# Side-chain swaps in a nanobody against an AbiEii/AbiGii family protein

The target is a nucleotidyl transferase AbiEii/AbiGii toxin family protein from Segatella, or possibly one domain of it: MLLPDIPSVNIQAYSLETVVAEKFHTMIDRDVLNSRMKDFFDCYQLLTKRDLSDDTLYDAIKATFDNRGLTYNPELQLFTESFATDAARIVRWKAFLKKIQWKEALDFKTVMEVIKERLQPMAERYWGK

The starting binder is a nanobody of 118 residues: ELQLVESGGGLVQAGGSLTVSCAASGHTFSIRNLGWSRQAPGKERELVAVIRFLGSTNYADTVKGRFTISRDNAKNTLYLQMNSLKPEDTAMYYCAAGRYGGNKFDYWGQGTQVTVSG

Structure prediction before any mutation:
């Protein structure tokens, strides 16, 4: 059962889904080697502060993955508990939040829970899993 | 795992009022779109009311003006205030929640029965 469509500025909404898709691709492509904490932050902000349509978001993800030639990695760690709770990654996350002077409590595990719950099914759909 | 449990259903006279509630366990309701649907015997399930995580609400035409959806994120509770109830509102009422930021309902409760007599 779908929610009503988002009333939106279409060009801006499409551009935001593409931004999420590109950052998500980078997260998957780099996996445990990804040190770009801004990408996790930006995805979190867009997924929780904007009303992004699932269908448009999936279309952007599919287009991005097709264009980049992303292949299935059965060893992907991005969505695992160990990825979200890795001590070194959490240190980088806290340093990032301090650098941008972020005032609210926001732990990395919460960010990854949002990304996993919302985007993992779209990646699985893309790979046919 | 997000679990949804409805309560507050019961028997009410036509013209009366009733509030049904939905409590979440597990992850929080914040950053989720939430809703109520209903299913009367022999009828298709009908989306009744939606409250988006950014605050906007939408209602089915059949309940607009009579029903009010609201949420209390601190208590992880969703409400549906139903006023001016009609026998046609008799149904099993189901709580629904989306994934964080998602625009589809992926989690559903077991339902609470509302019966409007007279």
């Amino acid at each position: 059962m779908l929610l009503p469509d988002i009333p939106s500025v279409n060009i801006q909404a499409y551009s935001l889904e593409t931004v999420v898709a590109e950052k998500f691709h980078t997260m998957i492509d780099r996996d445990v080697l990804n040190s770009r904490m801004k990408d996790f932050f930006d995805c979190y902000q867009l997924l929780t502060k904007r009303d992004l349509s699932d269908d448009t978001l999936y279309d952007a993800i599919k287009a991005t993955f097709d264009n980049r030639g992303l292949t299935y990695n059965p060893e992907l760690q991005l969505f695992t508990e160990s990825f979200a709770t890795d001590a070194a990654r959490i240190v980088r996350w806290k340093a990032f939040l301090k650098k941008i002077q972020w005032k609210e409590a926001l732990d990395f595990k919460t960010v990854m829970e949002v990304i996993k719950e919302r985007l993992q099914p779209m990646a699985e759909r893309y790979w046919g899993k | 795992e997000l679990q949804l449990v409805e309560s507050g259903g019961g028997l009410v006279q036509a013209g009366g009022s009733l509030t049904v509630s939905c409590a979440a366990s597990g992850h929080t309701f914040s950053i989720r779109n939430l809703g109520w649907s209903r299913q009367a015997p022999g009828k298709e399930r009908e989306l009744v009311a939606v409250i988006r995580f950014l605050g906007s609400t939408n209602y089915a035409d059949t309940v607009k003006g009579r029903f009010t959806i609201s949420r209390d994120n601190a208590k992880n509770t969703l409400y549906l205030q139903m006023n001016s109830l009609k026998p046609e509102d008799t149904a099993m009422y189901y709580c629904a929640a989306g994934r964080y930021g998602g625009n589809k309902f992926d989690y559903w409760g077991q339902g609470t029965q509302v019966t409007v007599s007279g």

The site spans two largely helical stretches of the target, Leu47 to Asp54 and Thr110 to Pro121. It is rich in charge, with acidic Asp51, Asp54, Glu113 and Glu117 alongside basic Lys49, Arg50 and Arg118. Numbering runs sequentially along each chain, without an antibody scheme.

All structures and changes in binding are computed predictions, unconfirmed by experiment. Each trial alters the working design, the best so far, and a swap is kept only where stated.

## Trial 1

Alanine goes in place of Leu54, a CDR2 residue that grazes the target's Lys49 and Asp51. The variant scores below the starting design. It has no reliably modelled placement, and leucine's faint contacts do not readily explain the loss.

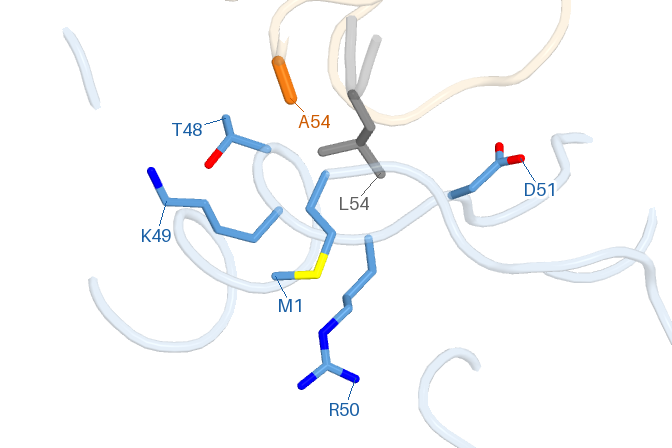
Alanine in place of Leu54, with the old side chain gray, the new one orange and target residues, including Lys49 and Asp51, blue. In every panel, a dashed line is a polar contact in that particular model; some don't hold up in repeat predictions, and the text doesn't count them.

## Trial 2

Arg99 in CDR3 rests against the target's Glu117. Aspartate in its place is predicted to weaken binding. The arrangement of the complex becomes uncertain, plausibly because a negative charge now faces the glutamate.

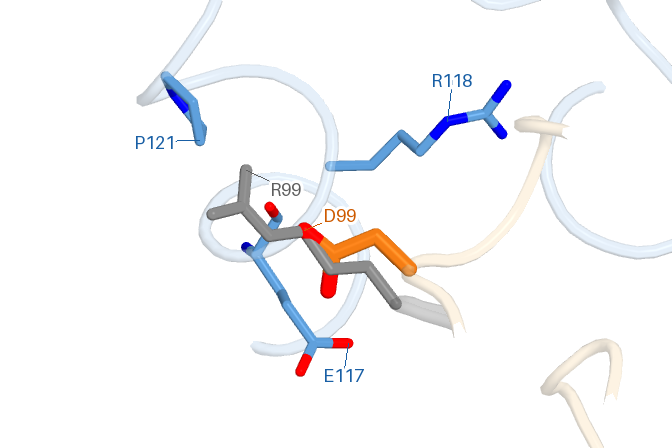
Aspartate in place of Arg99, overlaid on the earlier pose, with target Glu117, Arg118 and Pro121.

## Trial 3

Tryptophan is tried in place of Phe53, the CDR2 residue lying against target Thr48. The result is a poorer predicted binder. No dependable pose emerges, so it is only an inference that the larger ring fits badly.

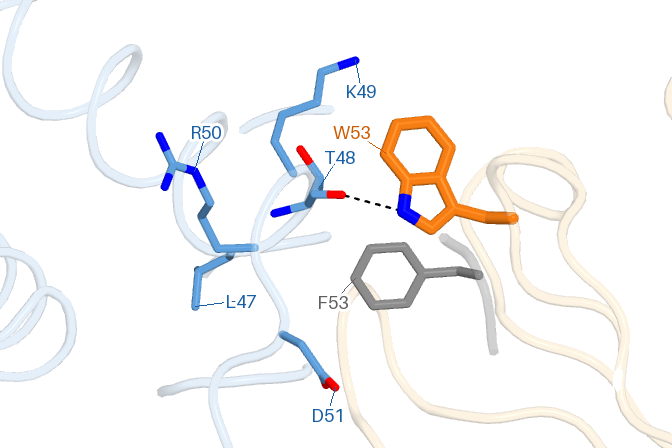
Tryptophan in place of Phe53, beside target residues Leu47 to Asp51.

## Trial 4

Serine takes the place of Gly102 in CDR3, which only brushes the target's Asp54 and Arg118. This variant scores above the working design and replaces it. Ser102 hydrogen-bonds to Asp54 and leans on Arg118, suggesting that a small hydroxyl side chain suits the polar space that glycine leaves empty.

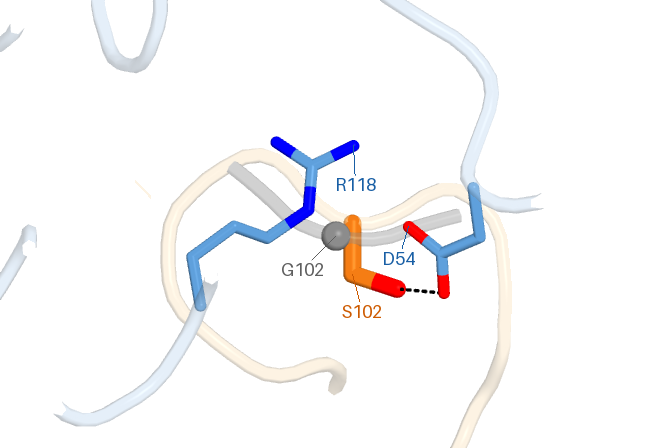
Serine in place of Gly102, with target Asp54 and Arg118.

## Trial 5

Glutamate goes in place of Ser102, now the partner of target Asp54 and Arg118. The swap is predicted to weaken binding greatly. The binder cannot be placed with confidence. Repulsion from Asp54, or the extra length, probably outweighs any attraction to Arg118.

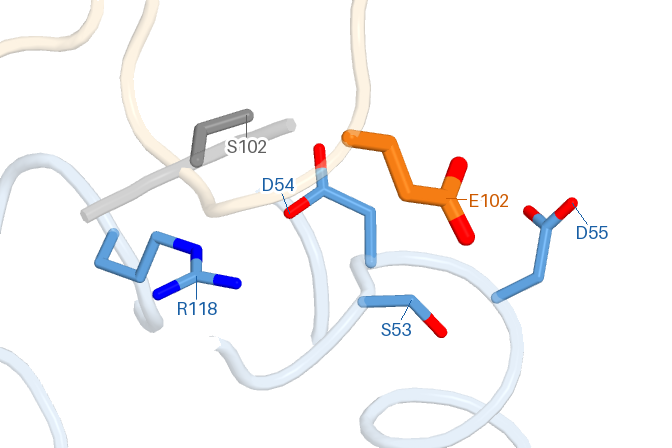
Glutamate in place of Ser102, overlaid on the earlier pose, with target Asp54, Asp55 and Arg118.

## Trial 6

Valine is tried in place of Phe53, whose ring meets target Thr48. The variant scores far below the working design. Its binding geometry is unresolved, but a short, branched side chain may fail to reach the surface that phenylalanine covers.

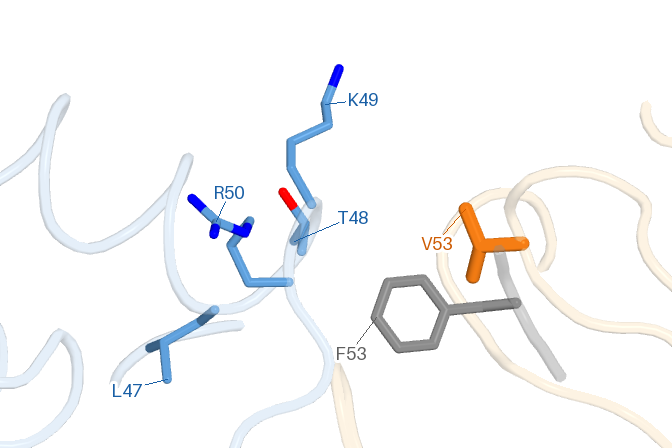
Valine in place of Phe53, beside target residues Leu47 to Arg50.

## Trial 7

Tyr100 in CDR3 sits against the target's Val114 and Glu117, and its backbone hydrogen-bonds to Glu117. With proline in its place, the nanobody is expected to be a much stronger binder, and the swap joins Ser102 in the working design.

Pro100 touches the same residues, but its backbone bond goes to target Arg118, while binder Arg99 gains a hydrogen bond to the backbone of Glu117. Proline lacks an amide hydrogen and restricts backbone rotation, so it may hold the loop in a shape that favors these bonds.

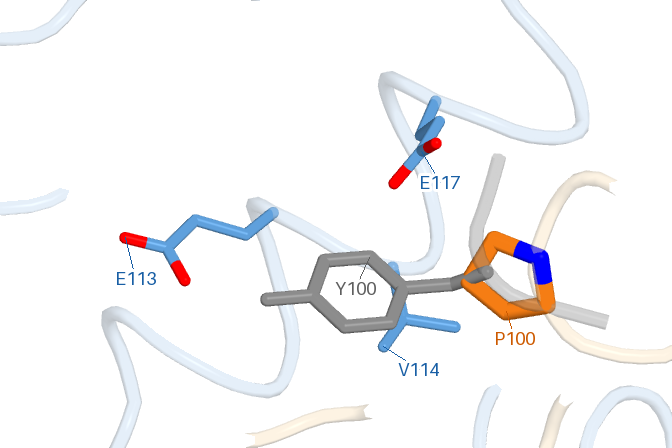
Proline in place of Tyr100, with target Glu113, Val114 and Glu117.

## Trial 8

Valine goes in place of Asn58, a CDR2 residue with no lasting hold on the target. The swap is predicted to strengthen binding and is carried forward. Val58 makes no consistent contact either, so the interface offers no explanation. Valine's preference for beta strands might help the nanobody's own structure.

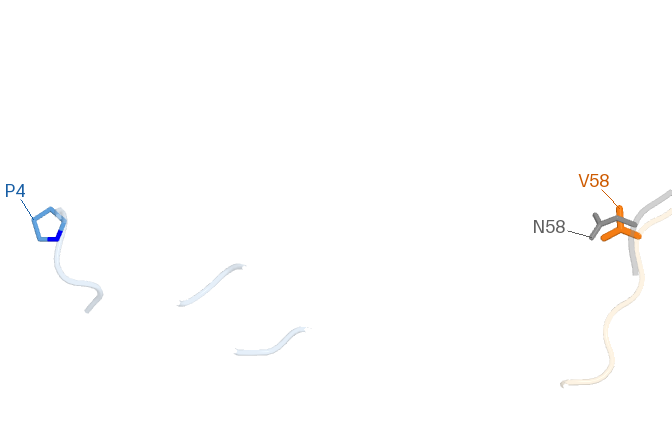
Valine in place of Asn58, with target Pro4.

## Trial 9

Lysine takes the place of Arg99, which lies along target Glu117 and bonds to its backbone. The variant is a poorer predicted binder. Lys99 contacts Glu117 and Arg118 but lacks the hydrogen bond. Positive charge alone seems insufficient, and arginine's reach and guanidinium group probably matter.

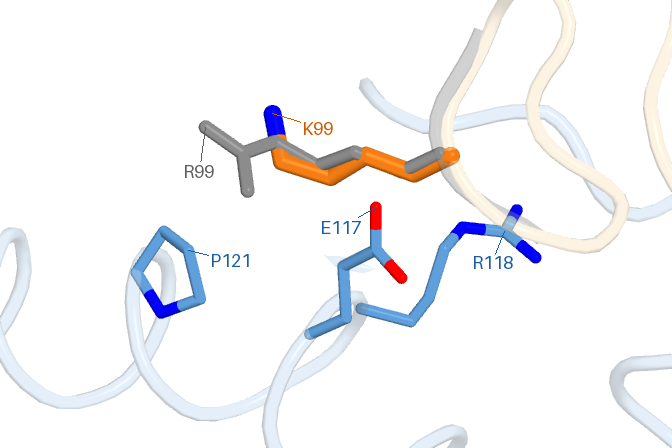
Lysine in place of Arg99, with target Glu117, Arg118 and Pro121.

## Trial 10

Tyr107 in CDR3 both touches and hydrogen-bonds to target Glu117. Methionine in its place is expected to give a far weaker binder. The complex has no trustworthy modelled arrangement, perhaps because a flexible thioether replaces neither the hydroxyl donor nor the flat ring.

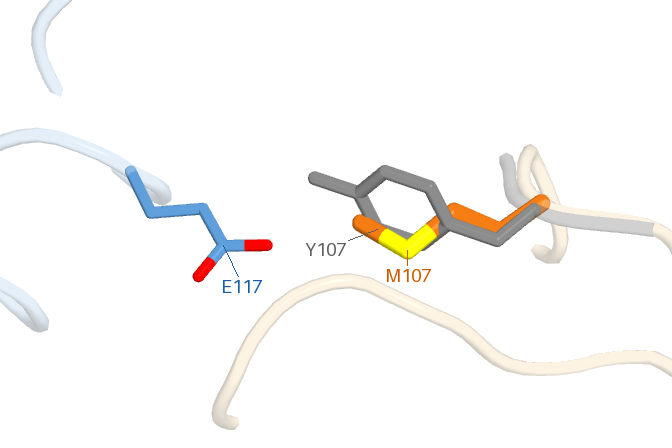
Methionine in place of Tyr107, overlaid on the earlier pose, with target Glu117.

## Trial 11

Valine goes in place of Ile31, which presses on target Thr48 from CDR1. The variant scores about level with the working design, which keeps isoleucine. Val31 preserves the contact, so isoleucine's extra carbon appears to contribute little.

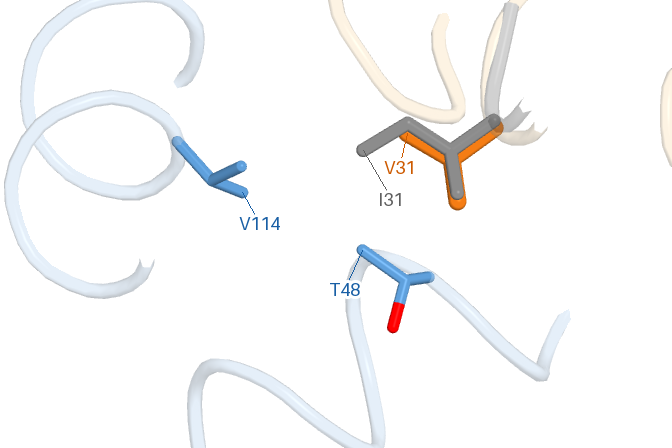
Valine in place of Ile31, with target Thr48 and Val114.

## Trial 12

Aspartate is tried in place of the binder's Leu54, at the fringe of target Lys49 and Asp51. The result is a much poorer predicted binder.

The new aspartate finds no stable partner, and the nanobody shifts. Its Arg52 loses a salt bridge to target Asp51, its Phe53 leaves Thr48, and its Ser102 no longer bonds to target Asp54. New contacts from binder Arg99 to Arg118 and binder Asn103 to Asp51 evidently do not compensate. Repulsion from Asp51 may contribute, although the loss with alanine suggests that leucine's bulk also matters.

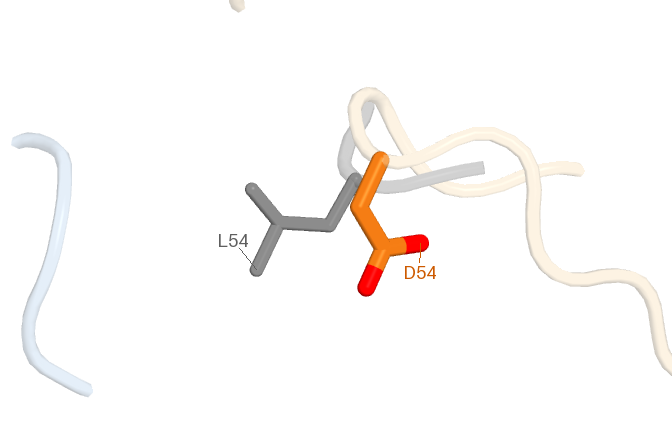
Aspartate in place of Leu54, with the earlier binder overlaid on the variant and no target residue near enough to draw.

## Trial 13

Tryptophan again goes in place of Phe53, the neighbor of target Thr48, now with Val58, Pro100 and Ser102 present in the binder. The variant scores far below the working design.

Trp53 contacts target Thr48 and Lys49 and hydrogen-bonds to the Thr48 backbone. However, the binder moves, and its Ile31, Arg52 and Ser102 lose their respective links to target Thr48, Asp51 and Asp54. The larger ring seems to gain local contacts at the expense of the wider fit.

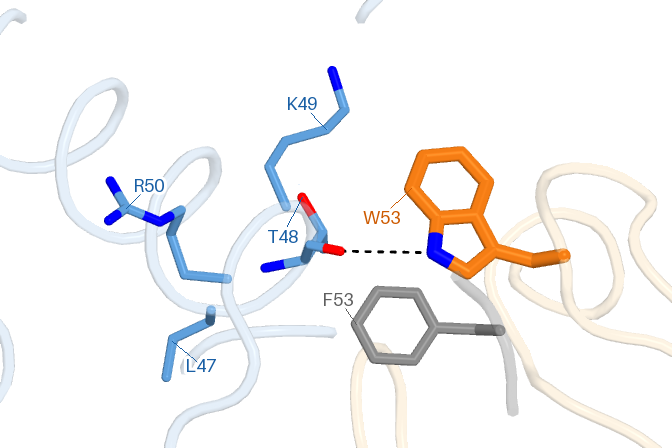
Tryptophan in place of Phe53, with target Leu47, Thr48, Lys49 and Arg50.

## Trial 14

Methionine takes the place of Pro100, which meets target Val114 and Glu117 and bonds through its backbone to Arg118. The swap is predicted to weaken binding sharply. No convincing placement is found. Since tyrosine also trails proline, backbone constraint probably matters more here than hydrophobic bulk.

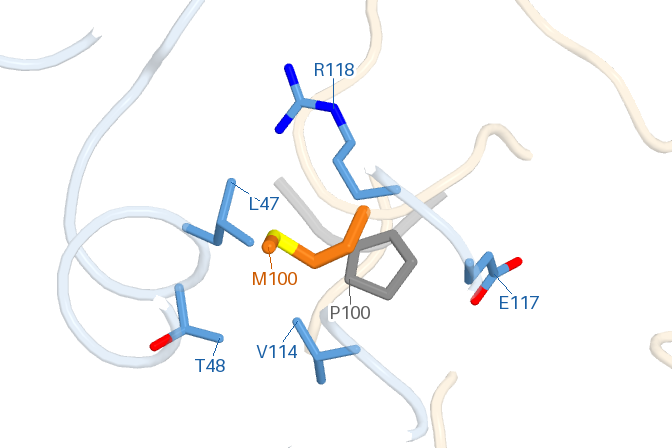
Methionine in place of Pro100, with target residues including Val114, Glu117 and Arg118.

## Trial 15

His27 in CDR1 hydrogen-bonds to target Glu113. With tyrosine in its place, the nanobody is expected to be a much weaker binder. Tyr27 lacks that bond and only skims target Thr110, and the binder settles differently. An unfavorable approach of binder Asp106 to target Asp54 disappears, apparently without offsetting the loss. The smaller histidine probably positions its donor better for Glu113.

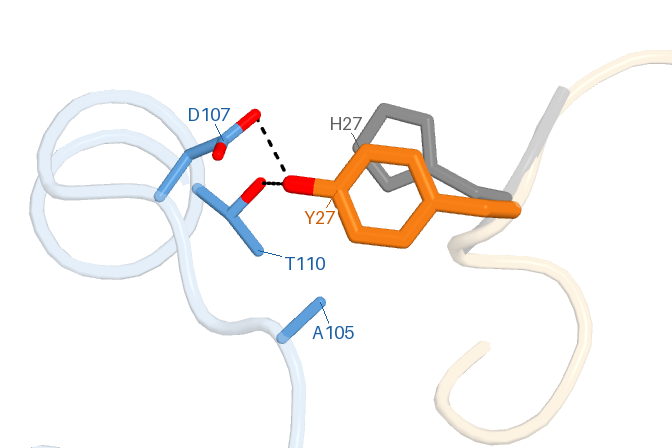
Tyrosine in place of His27, with the earlier binder overlaid on the variant, near target Ala105, Asp107 and Thr110.

## What the target asks of a binder

The best design overall carries Val58, Pro100 and Ser102, has a confidently modelled interface and scores far above the start: ELQLVESGGGLVQAGGSLTVSCAASGHTFSIRNLGWSRQAPGKERELVAVIRFLGSTVYADTVKGRFTISRDNAKNTLYLQMNSLKPEDTAMYYCAAGRPGSNKFDYWGQGTQVTVSG

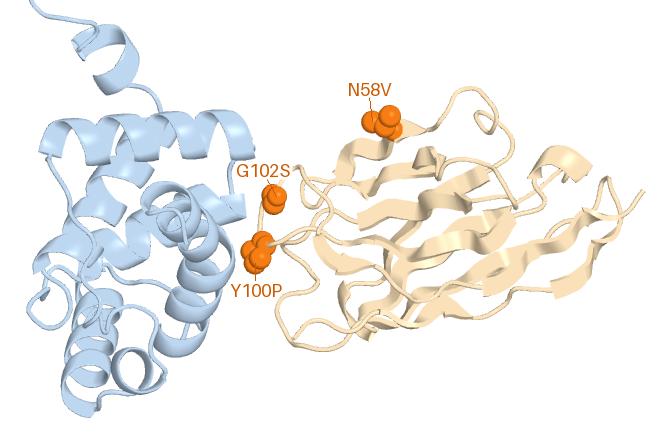
The final complex, with the target pale blue, the binder pale orange and side chains that differ from the start as orange spheres.

The predictions favor a CDR3 fitted around target Glu117 and Arg118, with rigid proline at 100, arginine at 99 and tyrosine at 107, supported by a salt bridge from CDR1's Arg32 to Glu117. Near target Asp54, they favor a small hydrogen-bond donor, serine, at 102. The binder's Asn103 and Lys104 also contact this patch, though like Arg32 and Arg52 they are not varied.

In the other loops, the preferred binder pairs His27 with target Glu113 and Arg52 with target Asp51, and covers Thr48 with phenylalanine at 53 and isoleucine or valine at 31. Leucine at 54 and valine at 58 are favored despite little or no contact.

The predictions disfavor acidic residues at binder positions 54, 99 and 102, each near a target carboxylate. They also disfavor a markedly larger or smaller side chain at 53, and swaps that give up the hydrogen bonds made at 27, 99 or 107.